Student: How does an antibody grip a surface that offers a greasy helix face, a cluster of acidic side chains and a loop rich in proline, all at once? Oily contacts want water kept out, while charged groups want partners.

Tutor: That is the problem posed by DnaA from Deinococcus, the protein that starts chromosome replication in bacteria; our sequence may be only one of its domains. Every structure and every binding effect we discuss is computed, not measured.

Student: Here are the starting sequences.
Target, DnaA: MTAQHDEPSALRALWEALPSVEARAGCPLTLSAQLRPGGTITAEVIMPDAHYSFDRAMTISAALQDAVRPFGVDLDVEVDSDMARPPFTQG
Starting antibody, VH and VL: VH: EVQLVQSGAEVKKPGSSVKVSCKASGYTFTEYGMHWVRQAPGQSLEWIGYIAPESGNTDYNQKFKNRATLTVDNPTNTAYMELSSLRSEDTAFYYCVNHNRYIPYWGQGTLVTVSS VL: DIQLTQSPSTLSASVGDRVTITCRASESFGPSSRNRFTWFQQKPGKAPKLLMYAASILQSGVPSRFSGSGSGTEFTLTISSLQPDDFATYYCQQRRNFKLSFGQGTKVEVK

Predicted complex (target, then binder):
């Protein structure tokens, strides 16, 4: 069933994984994803700043990579916060 | 206020190792990744790798993957970069960088000199 | 991985000149790639100093003669009227997928 590079199915799988990734993260996530020329999917996930940590961002990224892996498509994913908190001041 | 305070300058012989420390304050240490960057005299900046403090997960620039080791000691808010099999071209300023979402904060730099 | 290419590599200018530095990324990463883009200033023997983050937001204490713009693959730093304190090397930097990429630098020197 799966083609060697099945970008439409990979994109669909990415969106289908989002509810389970949200459940594990314990917060709503906003996903933006698109297929680039050359066959790479780029994705951005925004999470509430209050839930953000570097380890949580990496965990979310890994879960999305796992969802896409069966379709042989490269996934470039970035996980950031919605920046509700003010930035730090360096003294 | 965020501060990243690095250990002092080092002079090393070829073939040896160096371990640079970076003590963080002014933020929750485990919330943000720590990057390491170097700059040889008169050259541009070069990314070495990062570490996620809570899990200890790392990733490295391929150039350094076999020689660099990034670790943390969370109770002391301290990150470490160890570089082994030193060569003269490893002479550089080494910086720890907290990349807080969109804002990088830099340590003061540590000069490592590798010479016979 | 993103390659960042700055132009020019060296720029000779006089006090009062308008200075423009360009940084081009090998590809664009998602709709918020500008949020992960920064500019640094570095003087000899000193650590890099943050000028701007999110492509156009000035860091506290940075003079308003500095401005930034851009999105996608092309970003520009402008100094509207060069001052003696501005002779330095400027670097662009972008974070993507937990990795940092740096431009090769643009040296702004006295004409």
I number each chain sequentially, and VH or VL marks the antibody's residues. The first candidate is VL p.Arg36Trp + VL p.Arg95His. VL Arg36 forms salt bridges with the target's Glu44 and Asp80 and packs against Glu78; VL Arg95 forms salt bridges with Glu78 and Asp80. Would this variant bind better or worse than the incumbent, our starting design?

Tutor: Far worse, by prediction, so the incumbent stays. Neither new side chain gets a dependable placement, so there are no contacts to compare. A likely reason is lost positive charge: tryptophan has none and histidine is mostly neutral, yet the target is acidic here. The pair can't be separated.

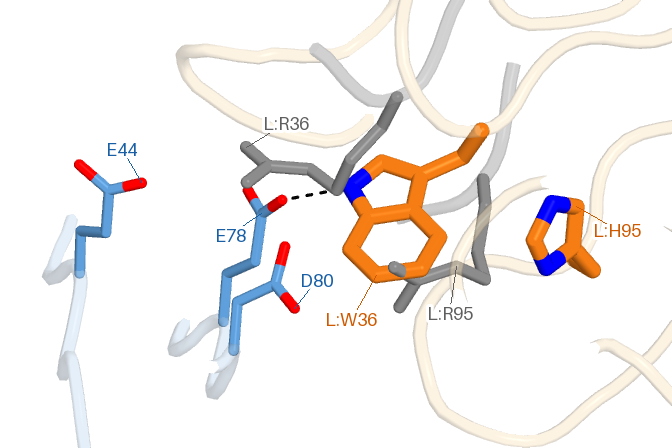
Close-up of VL p.Arg36Trp + VL p.Arg95His near target Glu44, Glu78 and Asp80, with old side chains gray, new ones orange and target residues blue. Here and below, any dashes link polar atoms that lie close in one sampled model; a bond that most other predictions lack is treated as absent in the text.

Student: Next is VH p.His99Ser + VH p.Pro104Asp, in the third VH loop. Neither old residue has a lasting target contact. Is this variant predicted to be the better binder?

Tutor: Yes, predicted better, and it becomes the incumbent. VH Ser99 just reaches the target's Phe54, while VH Asp104 lies against Pro87 and Phe88. The antibody also settles differently: VH Arg101 gives up a salt bridge with Asp49, and VH Asn100 gains contact with Tyr52. With two substitutions and a shifted pose, the contacts don't say which change matters.

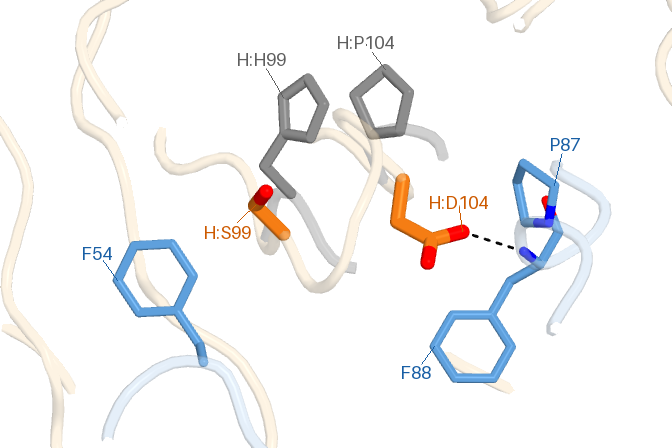
Close-up of VH p.Pro104Asp and VH p.His99Ser near target Phe54, Pro87 and Phe88, with the old binder laid onto the new pose.

Student: Now four VH substitutions: p.Tyr27Ile + p.Glu31Leu + p.Gly33Leu + p.Tyr105Phe. Tyr27 packs against the target's Phe88. Glu31 shares a backbone-to-backbone hydrogen bond with Phe54 and a salt bridge with Arg85. Gly33 only grazes Phe54, and Tyr105 rests on Thr89 and Gln90. Harmful or helpful?

Tutor: Harmful, apparently, and by a large predicted margin; the incumbent stays. VH Leu33 gains contact with the target's Phe54 and Met58, but VH Tyr50 and VH Ala52 lose theirs with Phe54. VH Ile27 touches nothing lastingly, VH Leu31 only grazes Phe54, and VH Phe105 keeps Gln90 alone. Added bulk at 33 may crowd its neighbors, though four changes together prove nothing about one.

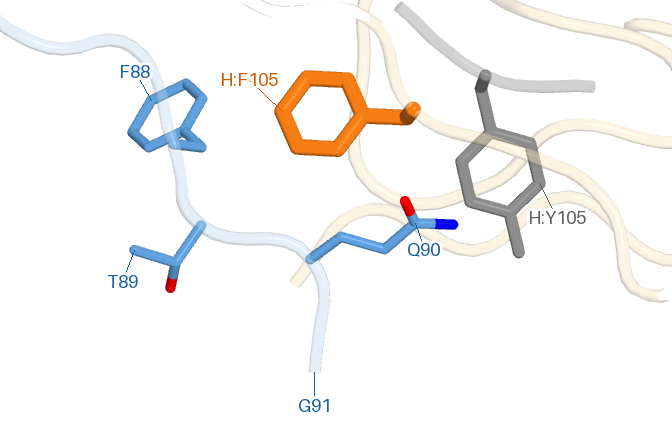
Close-up of VH p.Tyr105Phe near target Phe88, Thr89, Gln90 and Gly91.

Student: A single substitution, then: VH p.Asp104Met. The aspartate packs against the target's Pro87 and Phe88. Would methionine disrupt binding?

Tutor: Yes, the model expects weaker binding, and the incumbent keeps its aspartate. VH Met104 holds no steady contact, and VH Tyr105 loses the target's Gln90. Since nothing else changed, position 104 is responsible: a greasy side chain seems a poor substitute for a small, charged one here, even beside proline and phenylalanine.

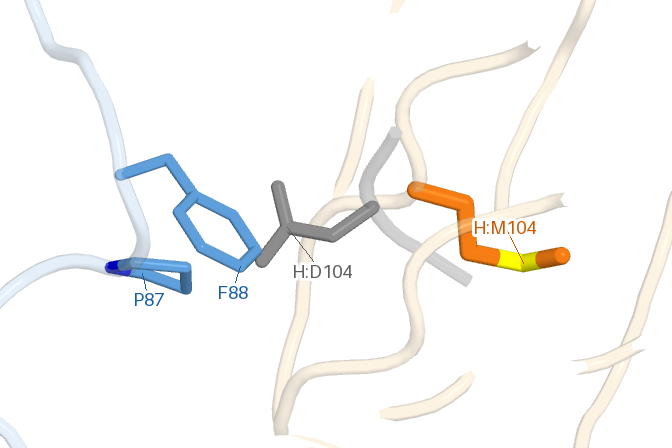
Close-up of VH p.Asp104Met near target Pro87 and Phe88.

Student: The next candidate is VH p.Glu54Asn + VH p.Ser99Gly + VH p.Arg101Gly + VL p.Phe98Leu. VH Glu54 makes a backbone hydrogen bond to the target's Asp55 and packs on it, despite their like charges. VH Ser99 brushes Phe54. VH Arg101 packs on Tyr52 and Asp80, with a salt bridge to Asp80. VL Phe98 covers Phe54, Ala57, Met58 and Ser61. Is it correct to say this variant outperforms the incumbent?

Tutor: Incorrect; it is predicted to fall far short, and the incumbent stands. VL Leu98 keeps only the target's Phe54, VH Gly101 touches nothing steadily, and VH Asn54 and VH Gly99 make only glancing contacts. Glycine cannot replace arginine's charge, and leucine has no ring to spread over the greasy patch. Those losses plausibly add up, but their shares are unknown.

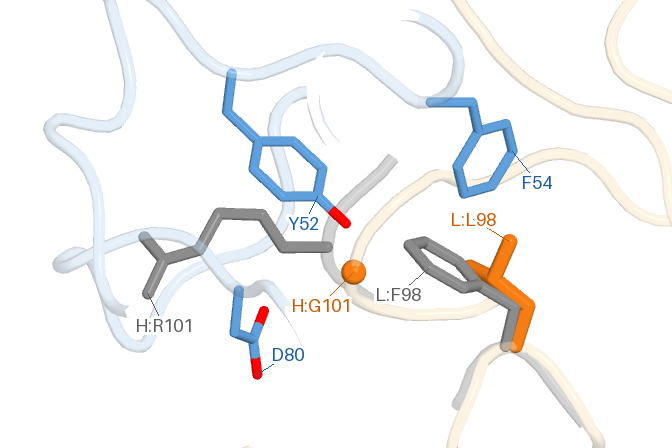
Close-up of VL p.Phe98Leu and VH p.Arg101Gly near target Tyr52, Phe54 and Asp80, with the old binder laid onto the new pose.

Student: Consider VH p.Glu31Lys + VH p.Glu54Leu + VL p.Ser28Asn + VL p.Ile57Thr. The two glutamates touch the target as I described; VL Ser28 and VL Ile57 have no lasting contact. Would it bind better or worse?

Tutor: Better, according to the prediction, so all four substitutions enter the incumbent. VH Lys31 keeps the backbone pairing with the target's Phe54, and its side chain adds a salt bridge with Asp49 and hydrogen bonds to the backbone of Asp49 and Tyr52. VH Leu54 keeps its backbone bond to Asp55 and its packing, now without the like charge. VL Asn28 barely meets the target's Arg36, and VL Thr57 meets nothing. Removing negative charge beside acidic residues may help, but the four changes aren't separated.

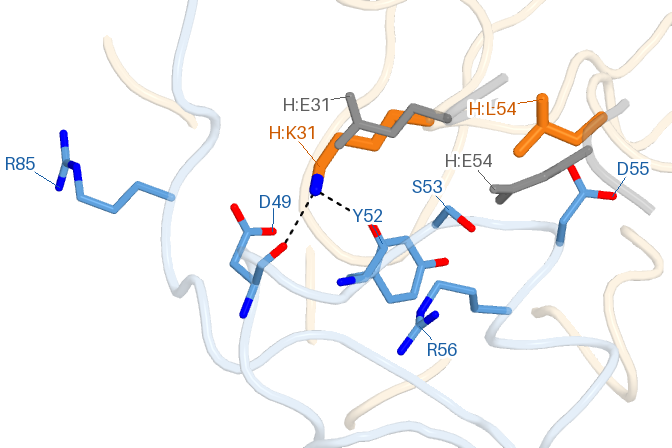
Close-up of VH p.Glu31Lys and VH p.Glu54Leu near target Asp49, Tyr52, Ser53, Asp55, Arg56 and Arg85.

Student: Then VH p.Tyr32Arg + VL p.Asn35Tyr. VH Tyr32 packs on the target's Tyr52 and Phe88; VL Asn35 hydrogen-bonds to Glu44. Is this predicted to be the better binder?

Tutor: No, predicted far worse; the incumbent is unchanged. VH Arg32 merely skims the target's Phe54, while VL Tyr35 packs on Arg85 and Pro86 instead of bonding to Glu44. VH Val2 and VH Tyr27 also lose Phe88. Arginine lacks the aromatic ring that suited this greasy spot, which may be part of the cause.

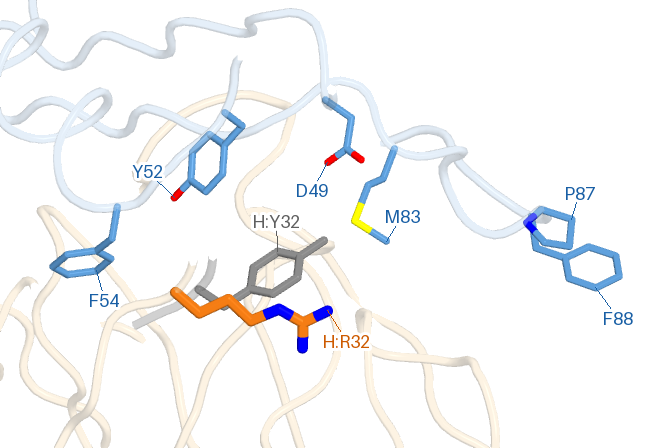
Close-up of VH p.Tyr32Arg near target Asp49, Tyr52, Phe54, Met83, Pro87 and Phe88.

Student: What about VH p.Ile51Phe + VH p.Ser55Pro? Ile51 grazes the target's Phe54. Ser55 hydrogen-bonds to Asp55 through both its backbone and its side chain. Helpful or harmful?

Tutor: Harmful, apparently, with a large predicted loss, so the incumbent stays. VH Pro55 still packs on the target's Asp55, but both hydrogen bonds are gone, and VH Phe51 has no steady contact. Proline has no hydroxyl to replace serine's, a plausible reason, although VH Phe51 may share the blame.

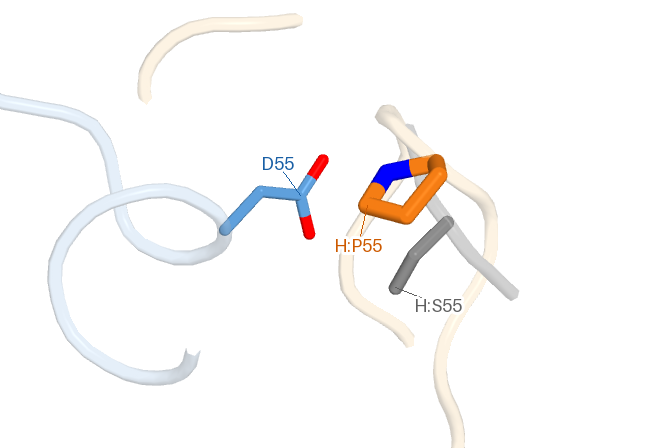
Close-up of VH p.Ser55Pro near target Asp55.

Student: Try VH p.Tyr27Asn + VH p.Tyr32Phe. Both tyrosines pack on the target's Phe88, and Tyr32 also on Tyr52. Would this disrupt binding?

Tutor: No, predicted binding looks undisturbed, about level with the incumbent, which is kept. VH Asn27 touches nothing lastingly, and VH Phe32 only lightly meets the target's Tyr52 and Phe54. Phenylalanine does preserve the aromatic ring, which may be enough at 32, though the thinner contacts don't fully explain a tie.

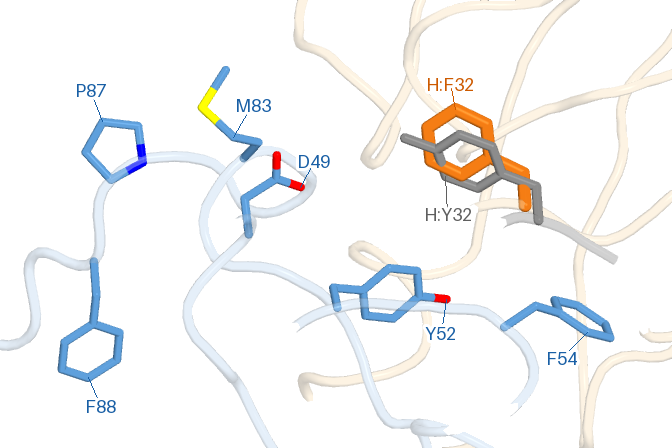
Close-up of VH p.Tyr32Phe near target Asp49, Tyr52, Phe54, Met83, Pro87 and Phe88.

Student: Now VL p.Phe29Leu alone. The phenylalanine packs on the target's Thr42 and Asp76. Does this variant outperform the incumbent?

Tutor: No, that would be incorrect; it is predicted to underperform, and the incumbent remains. VL Leu29 finds no lasting contact, and on the far side VH Val2 and VH Tyr27 lose the target's Phe88. Leucine is smaller and lacks the ring, so it probably covers less here.

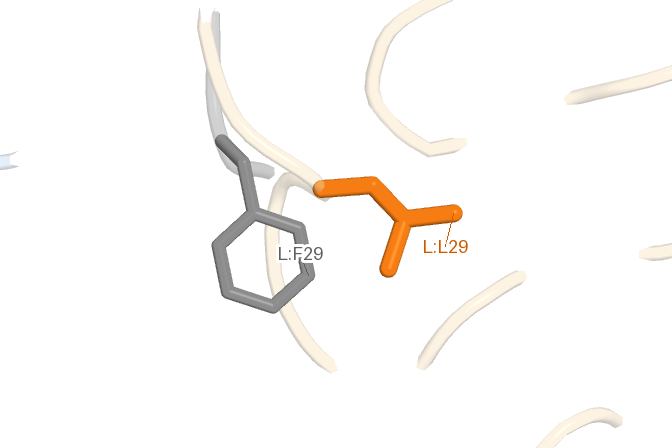
Close-up of VL p.Phe29Leu, with the old binder laid onto the new pose and no target residue close enough to be drawn.

Student: Another group: VH p.Tyr32Leu + VH p.Tyr102Asn + VL p.Arg95Asn + VL p.Asn97His. VH Tyr32 and VL Arg95 hold the partners already named. VH Tyr102 lightly touches the target's Ala84 and Pro86. VL Asn97 bonds through its side chain to the backbone of Val77, and through its own backbone to Glu78. Better or worse?

Tutor: Worse, by prediction, and the incumbent holds. VH Leu32 keeps the target's Phe88 but not Tyr52; VH Asn102 only brushes Pro87. VL Asn95 makes no steady contact, and VL His97 loses both hydrogen bonds. Asparagine carries no charge to pair with Glu78 and Asp80, a likely contributor among four.

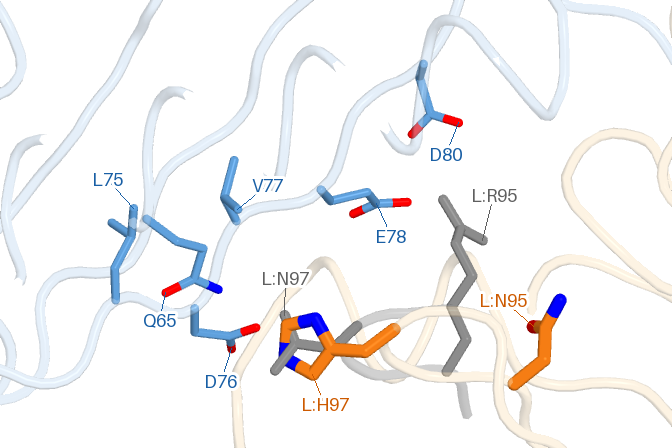
Close-up of VL p.Asn97His and VL p.Arg95Asn near target Gln65, Leu75, Asp76, Val77, Glu78 and Asp80.

Student: And VH p.Gly33Val + VL p.Arg95Ile? Gly33 grazes the target's Phe54, and Arg95 still pairs with Glu78 and Asp80. Is it the better binder?

Tutor: No, it is predicted far worse, so nothing is carried forward. VH Val33 does pack on the target's Phe54, but VL Ile95 only grazes Glu78, and VH Leu54 loses Asp55. An oily, uncharged side chain facing acids is a probable weakness; whether Val33 also hurts can't be told.

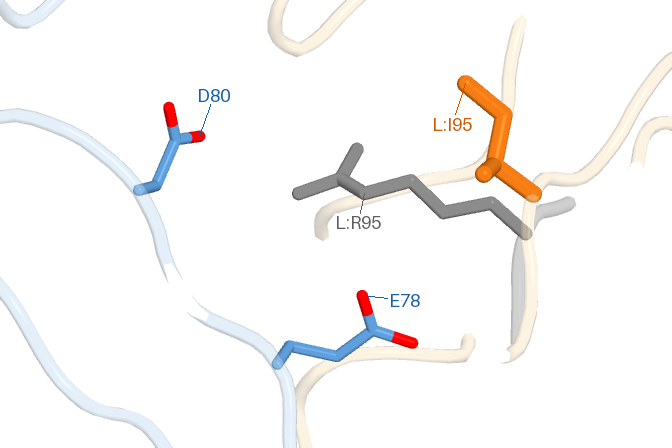
Close-up of VL p.Arg95Ile near target Glu78 and Asp80.

Student: VH p.Lys31Tyr removes the lysine that has a salt bridge with the target's Asp49 and hydrogen bonds to the backbone of Asp49 and Tyr52. Harmful or helpful?

Tutor: Neither, apparently; the two are predicted comparable, and the incumbent keeps lysine. VH Tyr31 retains only the backbone pairing with the target's Phe54. Elsewhere VH Arg101 gains Tyr52 and VL Arg96 a salt bridge with Asp74, which may compensate. So the lysine's charge doesn't look essential.

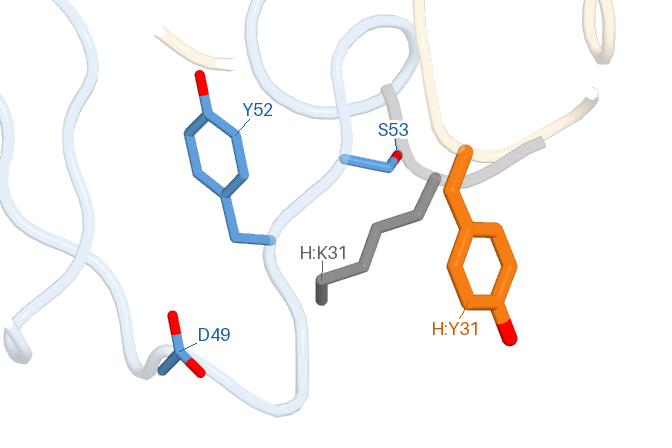
Close-up of VH p.Lys31Tyr near target Asp49, Tyr52 and Ser53.

Student: VH p.Tyr27Arg takes away the tyrosine on the target's Phe88. Does it disrupt binding?

Tutor: No, the prediction shows no real change, and the incumbent stays. VH Arg27 has no lasting contact, and VH Val2, Tyr32 and Tyr105 lose Phe88 as well, while VH Lys31 gains packing on Tyr52. Position 27 seems tolerant, but the contacts alone don't explain why so many losses cost so little.

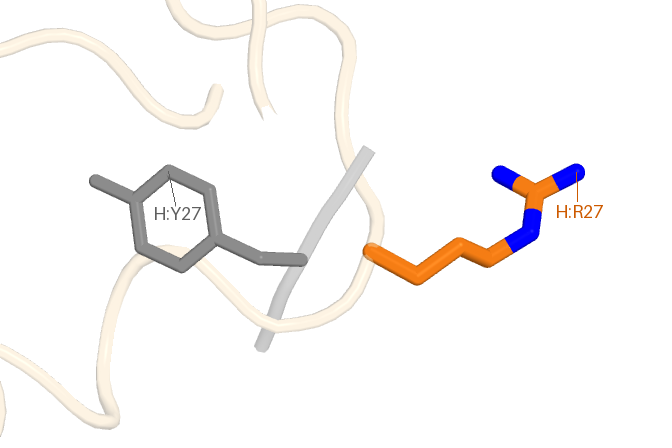
Close-up of VH p.Tyr27Arg, with the old binder laid onto the new pose and no target residue close enough to be drawn.

Student: VH p.Arg101Lys looks conservative. The arginine packs on the target's Asp80 and forms a salt bridge with it. Is it correct that lysine outperforms?

Tutor: Correct; it is predicted to outperform, and it joins the incumbent. VH Lys101 still packs on the target's Asp80, but trades the salt bridge for side-chain hydrogen bonds to the backbone of Ser81 and Met83. VH Tyr102 and VH Asp104 gain hydrogen bonds to the backbone of Met83 and Phe88. The positive charge is kept, and the added polar contacts are the likely benefit.

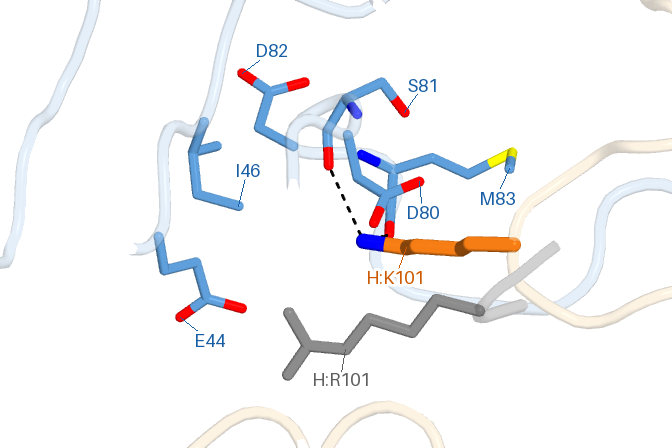
Close-up of VH p.Arg101Lys near target Glu44, Ile46, Asp80, Ser81, Asp82 and Met83.

Student: Next, VL p.Asn35Asp + VL p.Phe98Gly. Asn35 hydrogen-bonds to the target's Glu44, and Phe98 covers Phe54, Ala57, Met58 and Ser61. Better or worse?

Tutor: Worse, the prediction says, so the incumbent is retained. VL Asp35 has no steady contact, and VL Gly98 barely meets the target's Phe54 and Met58. An acid near Glu44 invites repulsion, and glycine has no side chain to cover the greasy patch; either could be responsible.

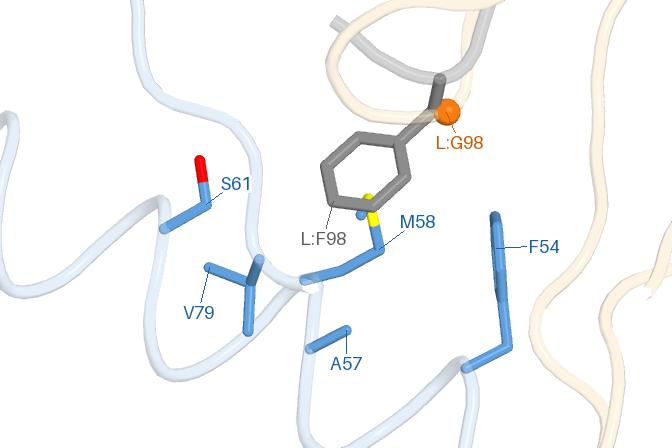
Close-up of VL p.Phe98Gly near target Phe54, Ala57, Met58, Ser61 and Val79.

Student: So which design is best overall?

Tutor: The incumbent that gained VH Lys101. It is predicted to bind far better than the starting design, though whether it binds in reality is unknown.
Best design, VH and VL: VH: EVQLVQSGAEVKKPGSSVKVSCKASGYTFTKYGMHWVRQAPGQSLEWIGYIAPLSGNTDYNQKFKNRATLTVDNPTNTAYMELSSLRSEDTAFYYCVNSNKYIDYWGQGTLVTVSS VL: DIQLTQSPSTLSASVGDRVTITCRASENFGPSSRNRFTWFQQKPGKAPKLLMYAASTLQSGVPSRFSGSGSGTEFTLTISSLQPDDFATYYCQQRRNFKLSFGQGTKVEVK

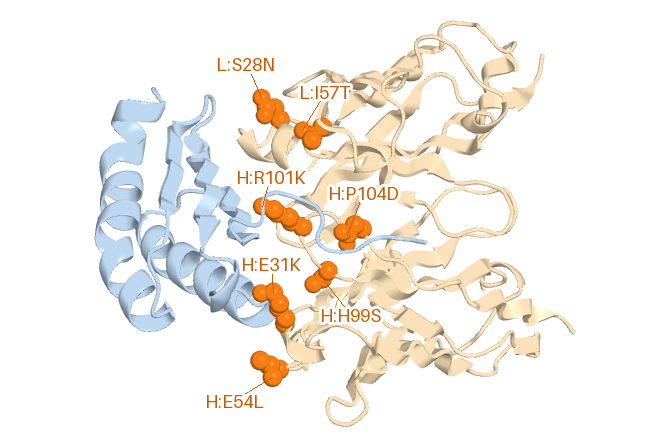
The whole final complex, with the target pale blue, the binder pale orange and the side chains that differ from the start shown as orange spheres.

Student: What does this target want from a binder?

Tutor: The predictions favor matching three surfaces. Over the helix's greasy patch, they favor a large aromatic at VL 98; leucine and glycine both appear in weaker candidates, always with other changes. Against the acidic strands, they favor arginine at VL 95, where histidine, asparagine and isoleucine all accompany losses, and probably at VL 36, tested only once and in a pair. VL Phe29 beats leucine in a clean comparison.

Student: And the VH side?

Tutor: Lysine at 101 beats arginine cleanly, and aspartate at 104 beats methionine cleanly, beside the proline-rich loop. An aromatic looks wise at 32: phenylalanine is tolerated, while arginine and leucine occur in weaker groups. Keep Ser55 for its hydrogen bonds to the target's Asp55, and small Gly33, though neither was tested alone. Position 31 accepts lysine or tyrosine, and 27 accepts asparagine or arginine.

Student: What should I avoid?

Tutor: Uncharged side chains facing the target's Glu78 and Asp80, loss of the aromatic at VL 98, and extra acid near Glu44 or Asp55. Hold that last one loosely, because those charge changes always came with others.